The target was a DUF3630 domain-containing protein from Acidobacteriota.

Target sequence: MNSLRRFEILIPLQFNDGTEVSDDLISDALLEIVGEFGALSYYPNSVQGRWTNEDTVYIDRNSKIVIDIQNTPENIQWMRDYKARWKEKLDQLDLWLISYEIDVF

Starting nanobody, numbered sequentially along its chain: QVQLQESGGGLVQAGGSLRLSCAASGNIDSGTLMGWYRQAPGKEREFVAGIVRVFTLYADSVKGRFTISRDNAKNTVYLQMNSLKPEDTAVYYCAATRGSPESGYWGQGTQVTVSS

Computed backbone of the complex, before any changes:
């Protein structure tokens, strides 16, 4: 009987150059997780930071995907691979992915 | 506590259409994926279509043929199934999943049978 592990990954809503990520591309990212694990929670309105370039205020926007899956090496590796694929697809220097064991009561 | 009840299944000839309904009782968190899964005899349950926030998601096998929609006033999710094929024959389950299918809410299933 394996414990559950929660994964949280932030999916940026803009490419590295500031252009917007399409809803279709976000949908593709969600579909990969649902296709593999059959579930997810999605939180679209997350503000990660604020920065200024010459009088223009820029706000980094992210959405967050949360999944609770069995705590296995295979699932951990799949999420590492997911992060690597989507880092490249979204032209990002890094994607934020964390995980931890959980109990669900 | 959330309970889900599917309806609208049945027997239909290939090329036909069916509309499935999933009525939910209780509050469902806004970040929750509500969707349809199906299981054919001897096969594993597979994702068909889902809705989370503004996004609609479709398995490749049904894209362009099935449409998911939601009526928040009725707390109901619908699956419009067009151009049905014998390969679509399965028990269709509605689910409200929150990160894990094990901690989600599942309906009892409704049979869809597509004859050639």
């Amino acid at each position: 009987m394996n414990s559950l592990r929660r994964f949280e990954i932030l999916i940026p809503l803009q490419f590295n150059d500031g252009t917007e990520v399409s809803d279709d591309l976000i949908s593709d990212a969600l579909l990969e997780i649902v296709g593999e694990f059959g579930a997810l929670s999605y939180y679209p309105n997350s503000v990660q930071g604020r920065w200024t370039n010459e009088d223009t205020v820029y706000i980094d926007r992210n959405s967050k995907i949360v999944i609770d899956i069995q705590n296995t090496p295979e699932n951990i590796q799949w999420m590492r691979d997911y992060k690597a694929r989507w880092k490249e697809k979204l032209d990002q220097l890094d994607l934020w992915l964390i995980s931890y064991e959980i109990d669900v009561f | 506590q959330v309970q889900l009840q599917e309806s609208g299944g049945g027997l239909v000839q290939a090329g036909g259409s069916l509309r499935l309904s999933c009525a939910a009782s209780g509050n469902i968190d806004s970040g929750t994926l509500m969707g349809w899964y199906r299981q054919a005899p001897g096969k594993e349950r597979e994702f068909v279509a889902g809705i989370v926030r503004v996004f609609t998601l479709y398995a490749d096998s049904v894209k362009g043929r099935f449409t998911i929609s939601r009526d928040n006033a009725k707390n109901t999710v619908y699956l419009q199934m067009n151009s049905l094929k014998p390969e679509d024959t399965a028990v269709y389950y509605c689910a409200a999943t929150r990160g894990s299918p094990e901690s989600g809410y599942w309906g009892q299933g409704t049979q869809v049978t597509v004859s050639s």

All structures and outcomes here were computed, and none was checked by experiment.

The first candidate made R98Y and S100Q in CDR3. Arg98 had grazed the target's Leu40, Ser41 and Asp68, while Ser100 lay against Asp68 and hydrogen-bonded to its backbone. The pair was computed to be neutral, so the starting design remained the reference. Gln100 also bonded to Asp68 and Tyr98 only brushed Ser41, suggesting an exchange of similar contacts.

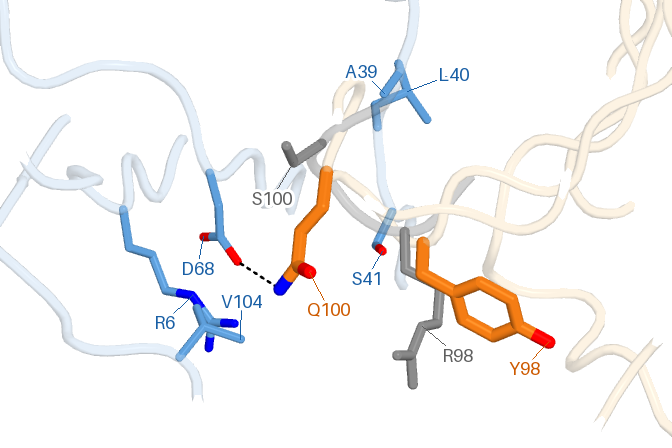
R98Y and S100Q near target Ser41 and Asp68, with old side chains gray, new ones orange and target residues blue. Throughout, dashed lines are the polar contacts of just the one model drawn; some don't hold up in repeat predictions, and the text doesn't count them.

T97H and S100I changed the CDR3 threonine resting on target Ala39 and the serine bonded to Asp68. This was computed to be unfavorable. His97 still met Ala39, and Ile100 touched Asp68 and Val104 without a hydrogen bond. The binder's Gly99 also lost its bond to target Ser41, and these polar losses may have outweighed the contacts gained.

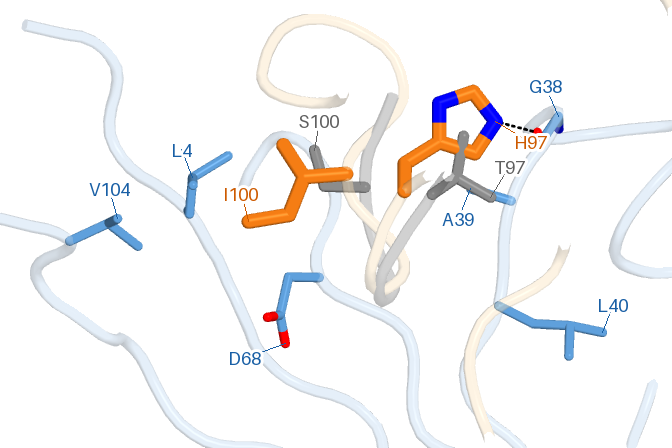
T97H and S100I beside target Ala39, Asp68 and Val104.

P101F replaced a CDR3 proline that only skimmed the target's Phe37, Gly38 and Ala39. The mutation was computed to be favorable and entered the reference. Phe101 settled against Gly38, although the binder's Ser100 drew back from Asp68. Glycine leaves its backbone exposed, which probably offered the flat ring a surface to cover.

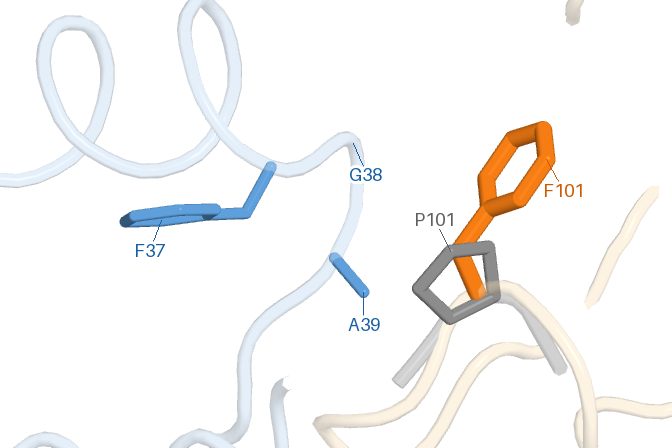
P101F with target Phe37, Gly38 and Ala39.

R98S shortened the arginine lying loosely by target Ser41 and Asp68. On its own, it was computed to be unfavorable. Ser98 gained a hydrogen bond to Ser41, while the binder's Asp29 lost one to target Tyr43. The contacts do not clearly explain the decline.

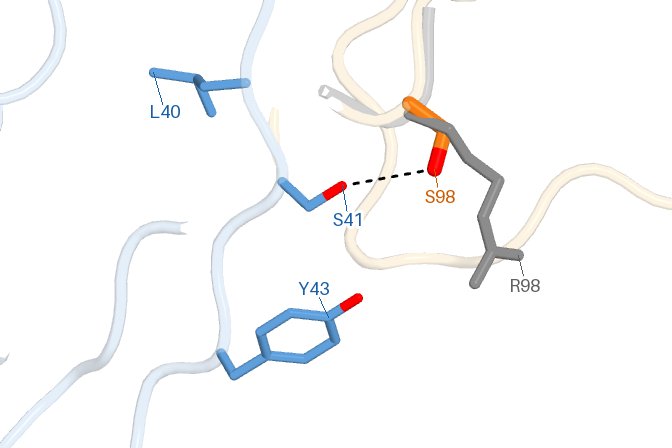
R98S near target Leu40, Ser41 and Tyr43.

G31P was paired with R98H. Gly31, in CDR1, had formed a backbone-to-backbone hydrogen bond with target Tyr42, and Arg98 made only glancing contacts. The computed outcome was essentially unchanged, and the reference stood. Pro31 kept the bond and reached Tyr43, His98 stayed loosely engaged, and the binder's Asp29 let go of Tyr43. Gains and losses may have canceled.

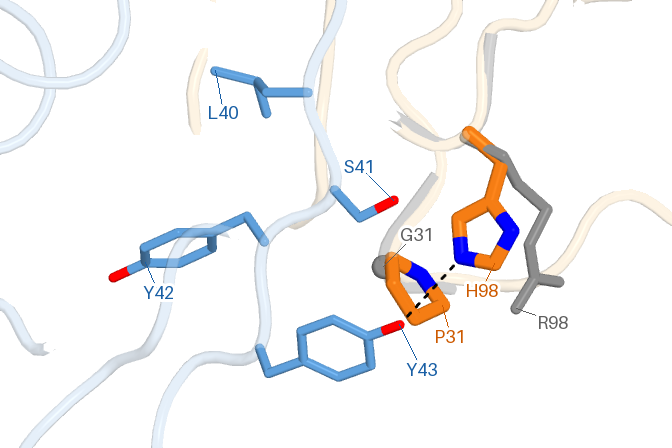
G31P and R98H along the target stretch from Leu40 to Tyr43.

V52L and S100W enlarged a CDR2 valine lying on target Leu40 and a serine that now just brushed Ala39 and Asp68. Together they were computed to be strongly unfavorable. The nanobody could not be placed reliably on the target. Crowding was a plausible cause, but it could not be assigned to either mutation.

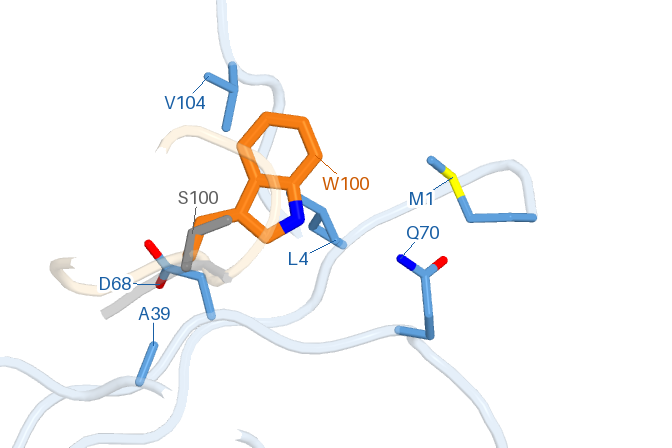
S100W with target Ala39, Asp68, Gln70 and Val104.

L57R and G99D introduced two charges. Leu57, in CDR2, had rested on Ser27, Leu30 and Leu31 of the target helix, and Gly99 had made backbone bonds to Ser41 and Asp68. The computed effect was highly unfavorable, leaving no trustworthy binding arrangement. Arginine would be a poor match for the leucine patch, and aspartate could repel Asp68, so either might have been responsible.

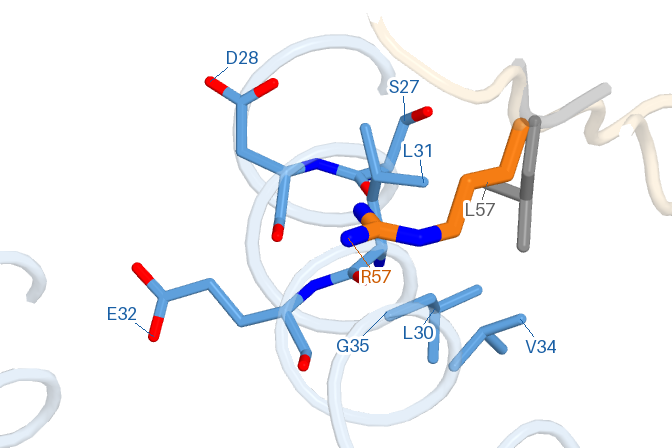
L57R overlaid on the earlier design's pose, near target Ser27, Leu30 and Leu31.

G31A and L57I made subtler changes to the glycine bonded to target Tyr42 and the leucine on the helix. They were computed to be unfavorable. Ala31 kept the backbone bond and touched Tyr43, though the binder's Asp29 lost its bond there. Ile57 held Leu30 and Leu31 but missed Ser27, perhaps because a side chain branching nearer the backbone fitted less well.

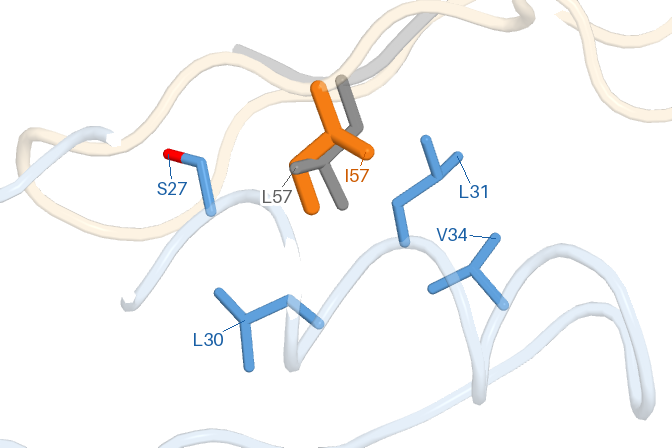
L57I against target Ser27, Leu30, Leu31 and Val34.

Next came F55N and G99A. Phe55, in CDR2, had nestled among the target's Asp23, Ile26, Ser27, Leu30 and Tyr42, while Gly99 bonded to Ser41 and Asp68. This candidate was computed to be unfavorable. Ala99 preserved both bonds and added packing on Val66, Ile67 and Asp68. Asn55 bonded to Ser27 but otherwise retained only Leu30, making loss of the ring the likelier cost.

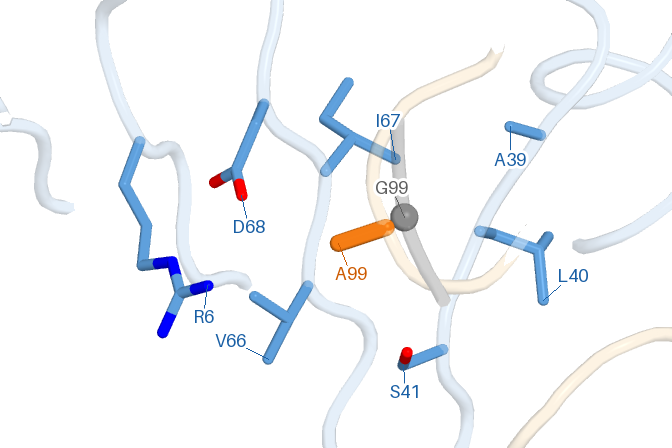
G99A among target Ser41, Val66, Ile67 and Asp68.

R53D and F55H altered the CDR2 arginine touching target Pro44 and that same phenylalanine between the helix and Tyr42. The combination was computed to be favorable and became the reference. Asp53 lay against Tyr42 and Pro44. His55 kept most of the ring's packing and added hydrogen bonds to Ser27, Tyr42 and the Asp23 backbone. A polar ring plausibly suited this partly polar site, although its contribution was not isolated.

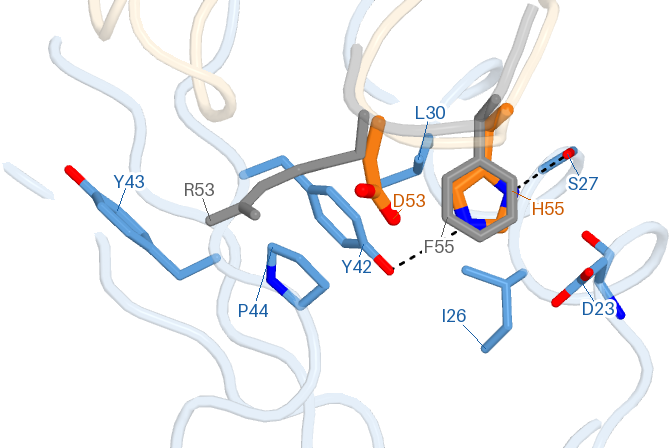
R53D and F55H with target Asp23, Ile26, Ser27, Leu30, Tyr42 and Pro44.

T56Y and G99F added aromatic rings at a CDR2 threonine that grazed target Ser27 and at the glycine bonded to Ser41 and Asp68. The result was computed to be favorable, and both mutations were carried forward. Tyr56 remained peripheral, whereas Phe99 kept the backbone bonds and spread over Arg6, Ser41, Val66 and Asp68. Covering that strand surface was the more evident explanation, though the two were never separated.

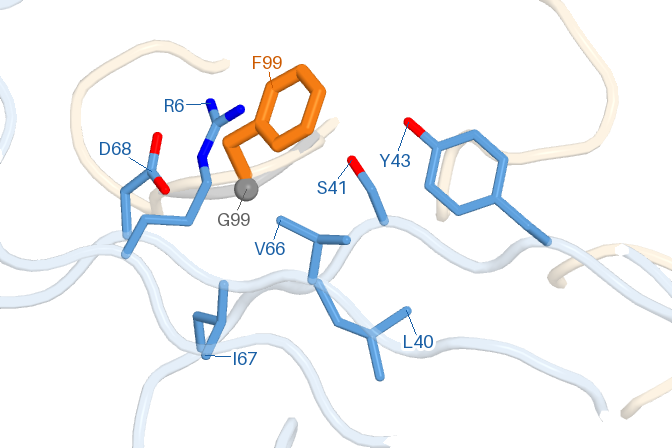
G99F with target Arg6, Ser41, Val66 and Asp68.

H55V and S100K replaced the histidine bonded to target Asp23, Ser27 and Tyr42 and the serine, now back against Asp68. The computed effect was unfavorable. Val55 still touched Ser27, Leu30 and Tyr42 but lost those bonds and its reach to Asp23 and Ile26. Lys100 met Leu4 instead of pairing with Asp68. As with asparagine, position 55 seemed underfilled without a ring.

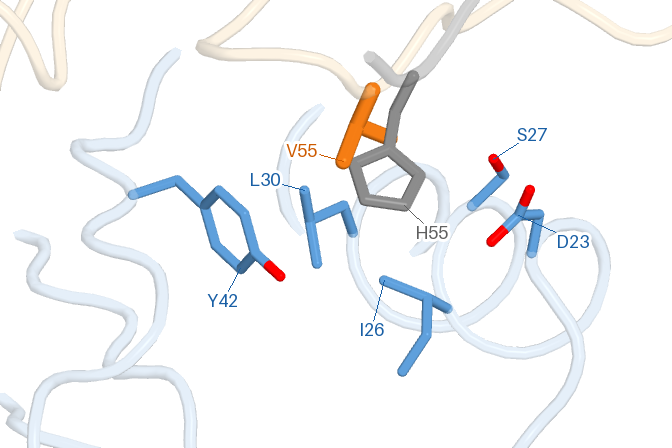
H55V amid target Asp23, Ile26, Ser27, Leu30 and Tyr42.

G31F and V54P changed the glycine bonded to target Tyr42 and a CDR2 valine in slight contact with Asp23. This pair was computed to be markedly unfavorable. Pro54 touched Pro44, but Phe31 found no stable contact, and the binder's Asp53 came away from Tyr42 and Pro44. The bulky ring or the stiffened CDR2 may have displaced the loops.

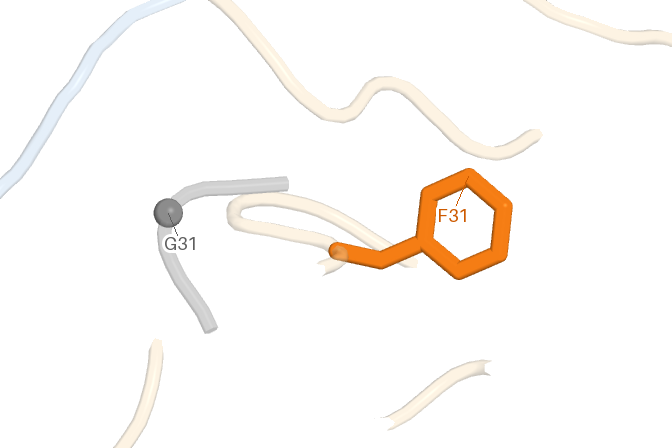
G31F with the old binder laid onto the new pose, where no target residue is close enough to be drawn.

L57V trimmed the leucine spanning target Ser27, Leu30 and Leu31. This single mutation was computed to be strongly unfavorable. Val57 reached only Leu31, and the binder's His55 stopped packing against Ser27. Taken with the isoleucine result, this suggested that leucine's length and shape mattered beyond its hydrophobicity.

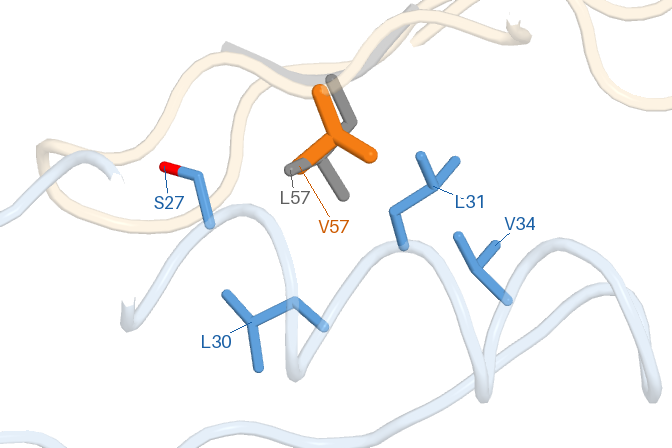
L57V facing target Ser27, Leu30, Leu31 and Val34.

V52L was then tried alone, at a point when Val52 rested on target Tyr42. It was computed to be unfavorable, even though Leu52 touched Leu30 and Leu40 as well as Tyr42. The added contacts do not explain this, but a tight space would fit both candidates carrying the mutation.

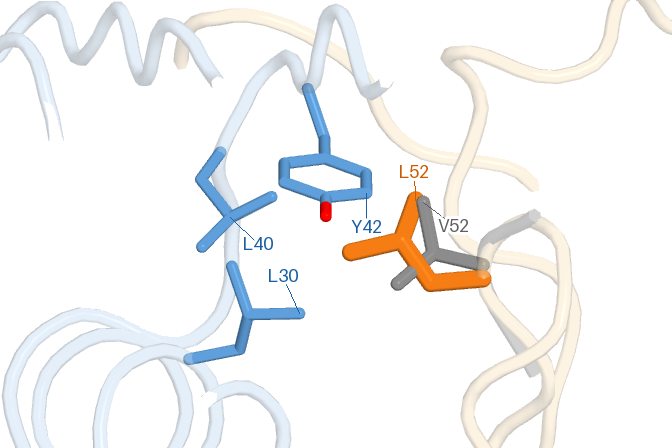
V52L between target Leu30, Leu40 and Tyr42.

G31N and R98G changed the glycine bonded to target Tyr42 and the arginine skimming Ala39, Leu40 and Ser41. Computed to be favorable, this candidate became the reference. Asn31 kept the backbone bond, added another to the Tyr42 backbone and packed on Tyr43. Gly98 bonded backbone to backbone with Leu40 and Ser41, as did the binder's Leu33 with Leu40, while His55 gave up its bond to target Tyr42. Glycine may have allowed a closer approach to the strand than serine did, but the credit belonged to the pair.

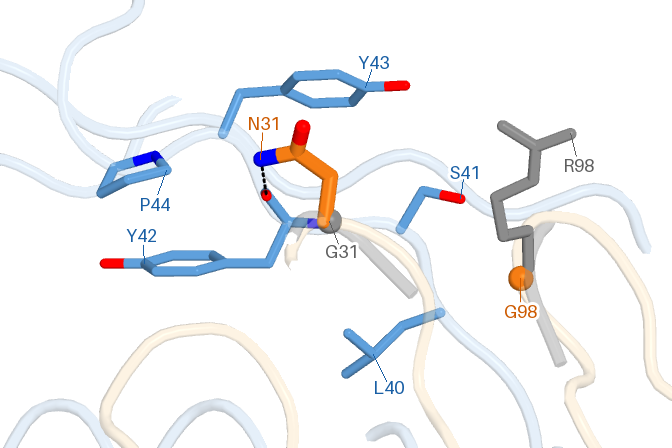
G31N and R98G alongside target Leu40, Ser41, Tyr42 and Tyr43.

D53L and F101R replaced the aspartate on target Tyr42 and Pro44 and the phenylalanine on Gly38. These were computed to be unfavorable. Leu53 kept the same partners, but Arg101 only brushed Phe37, Gly38 and Ala39, much as proline had. Losing the ring over Gly38 was the likelier cause.

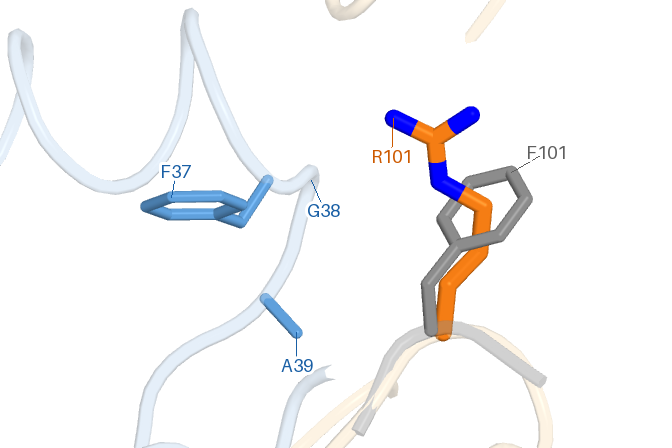
F101R beside target Phe37, Gly38 and Ala39.

The best design overall carried G31N, R53D, F55H, T56Y, R98G, G99F and P101F. It was computed to be far more favorable than the start, with a confidently predicted interface.

Final sequence: QVQLQESGGGLVQAGGSLRLSCAASGNIDSNTLMGWYRQAPGKEREFVAGIVDVHYLYADSVKGRFTISRDNAKNTVYLQMNSLKPEDTAVYYCAATGFSFESGYWGQGTQVTVSS

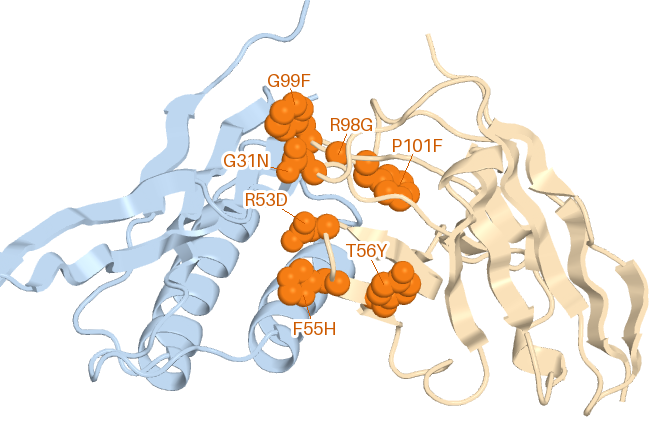
The whole final complex, with the target pale blue, the binder pale orange and side chains that differ from the start as orange spheres.

On the target helix, the predictions favored a ring at binder position 55, with histidine both packing and hydrogen bonding around Asp23 and Ser27. They favored leucine at 57 against target Leu30 and Leu31, and valine at 52 beside Leu40. The binder's Asp53 met target Tyr42 and Pro44, while its framework Tyr37 and Phe47, never varied, covered Gly38 and the Leu31–Val34 patch respectively.

Along the target's Gly38 to Tyr43, the predictions favored backbone hydrogen bonding, supplied by the binder's Asn31, Leu33, Thr97, Gly98 and Phe99. Aromatic side chains suited position 99, over target Arg6 and Val66, and position 101, over Gly38. The predictions argued against shortening Leu57, enlarging Val52 or removing the ring at 55 or 101. From paired mutations only, they also counseled against charge at 57 or 99, a large ring at 31, proline at 54, and isoleucine, tryptophan or lysine at 100.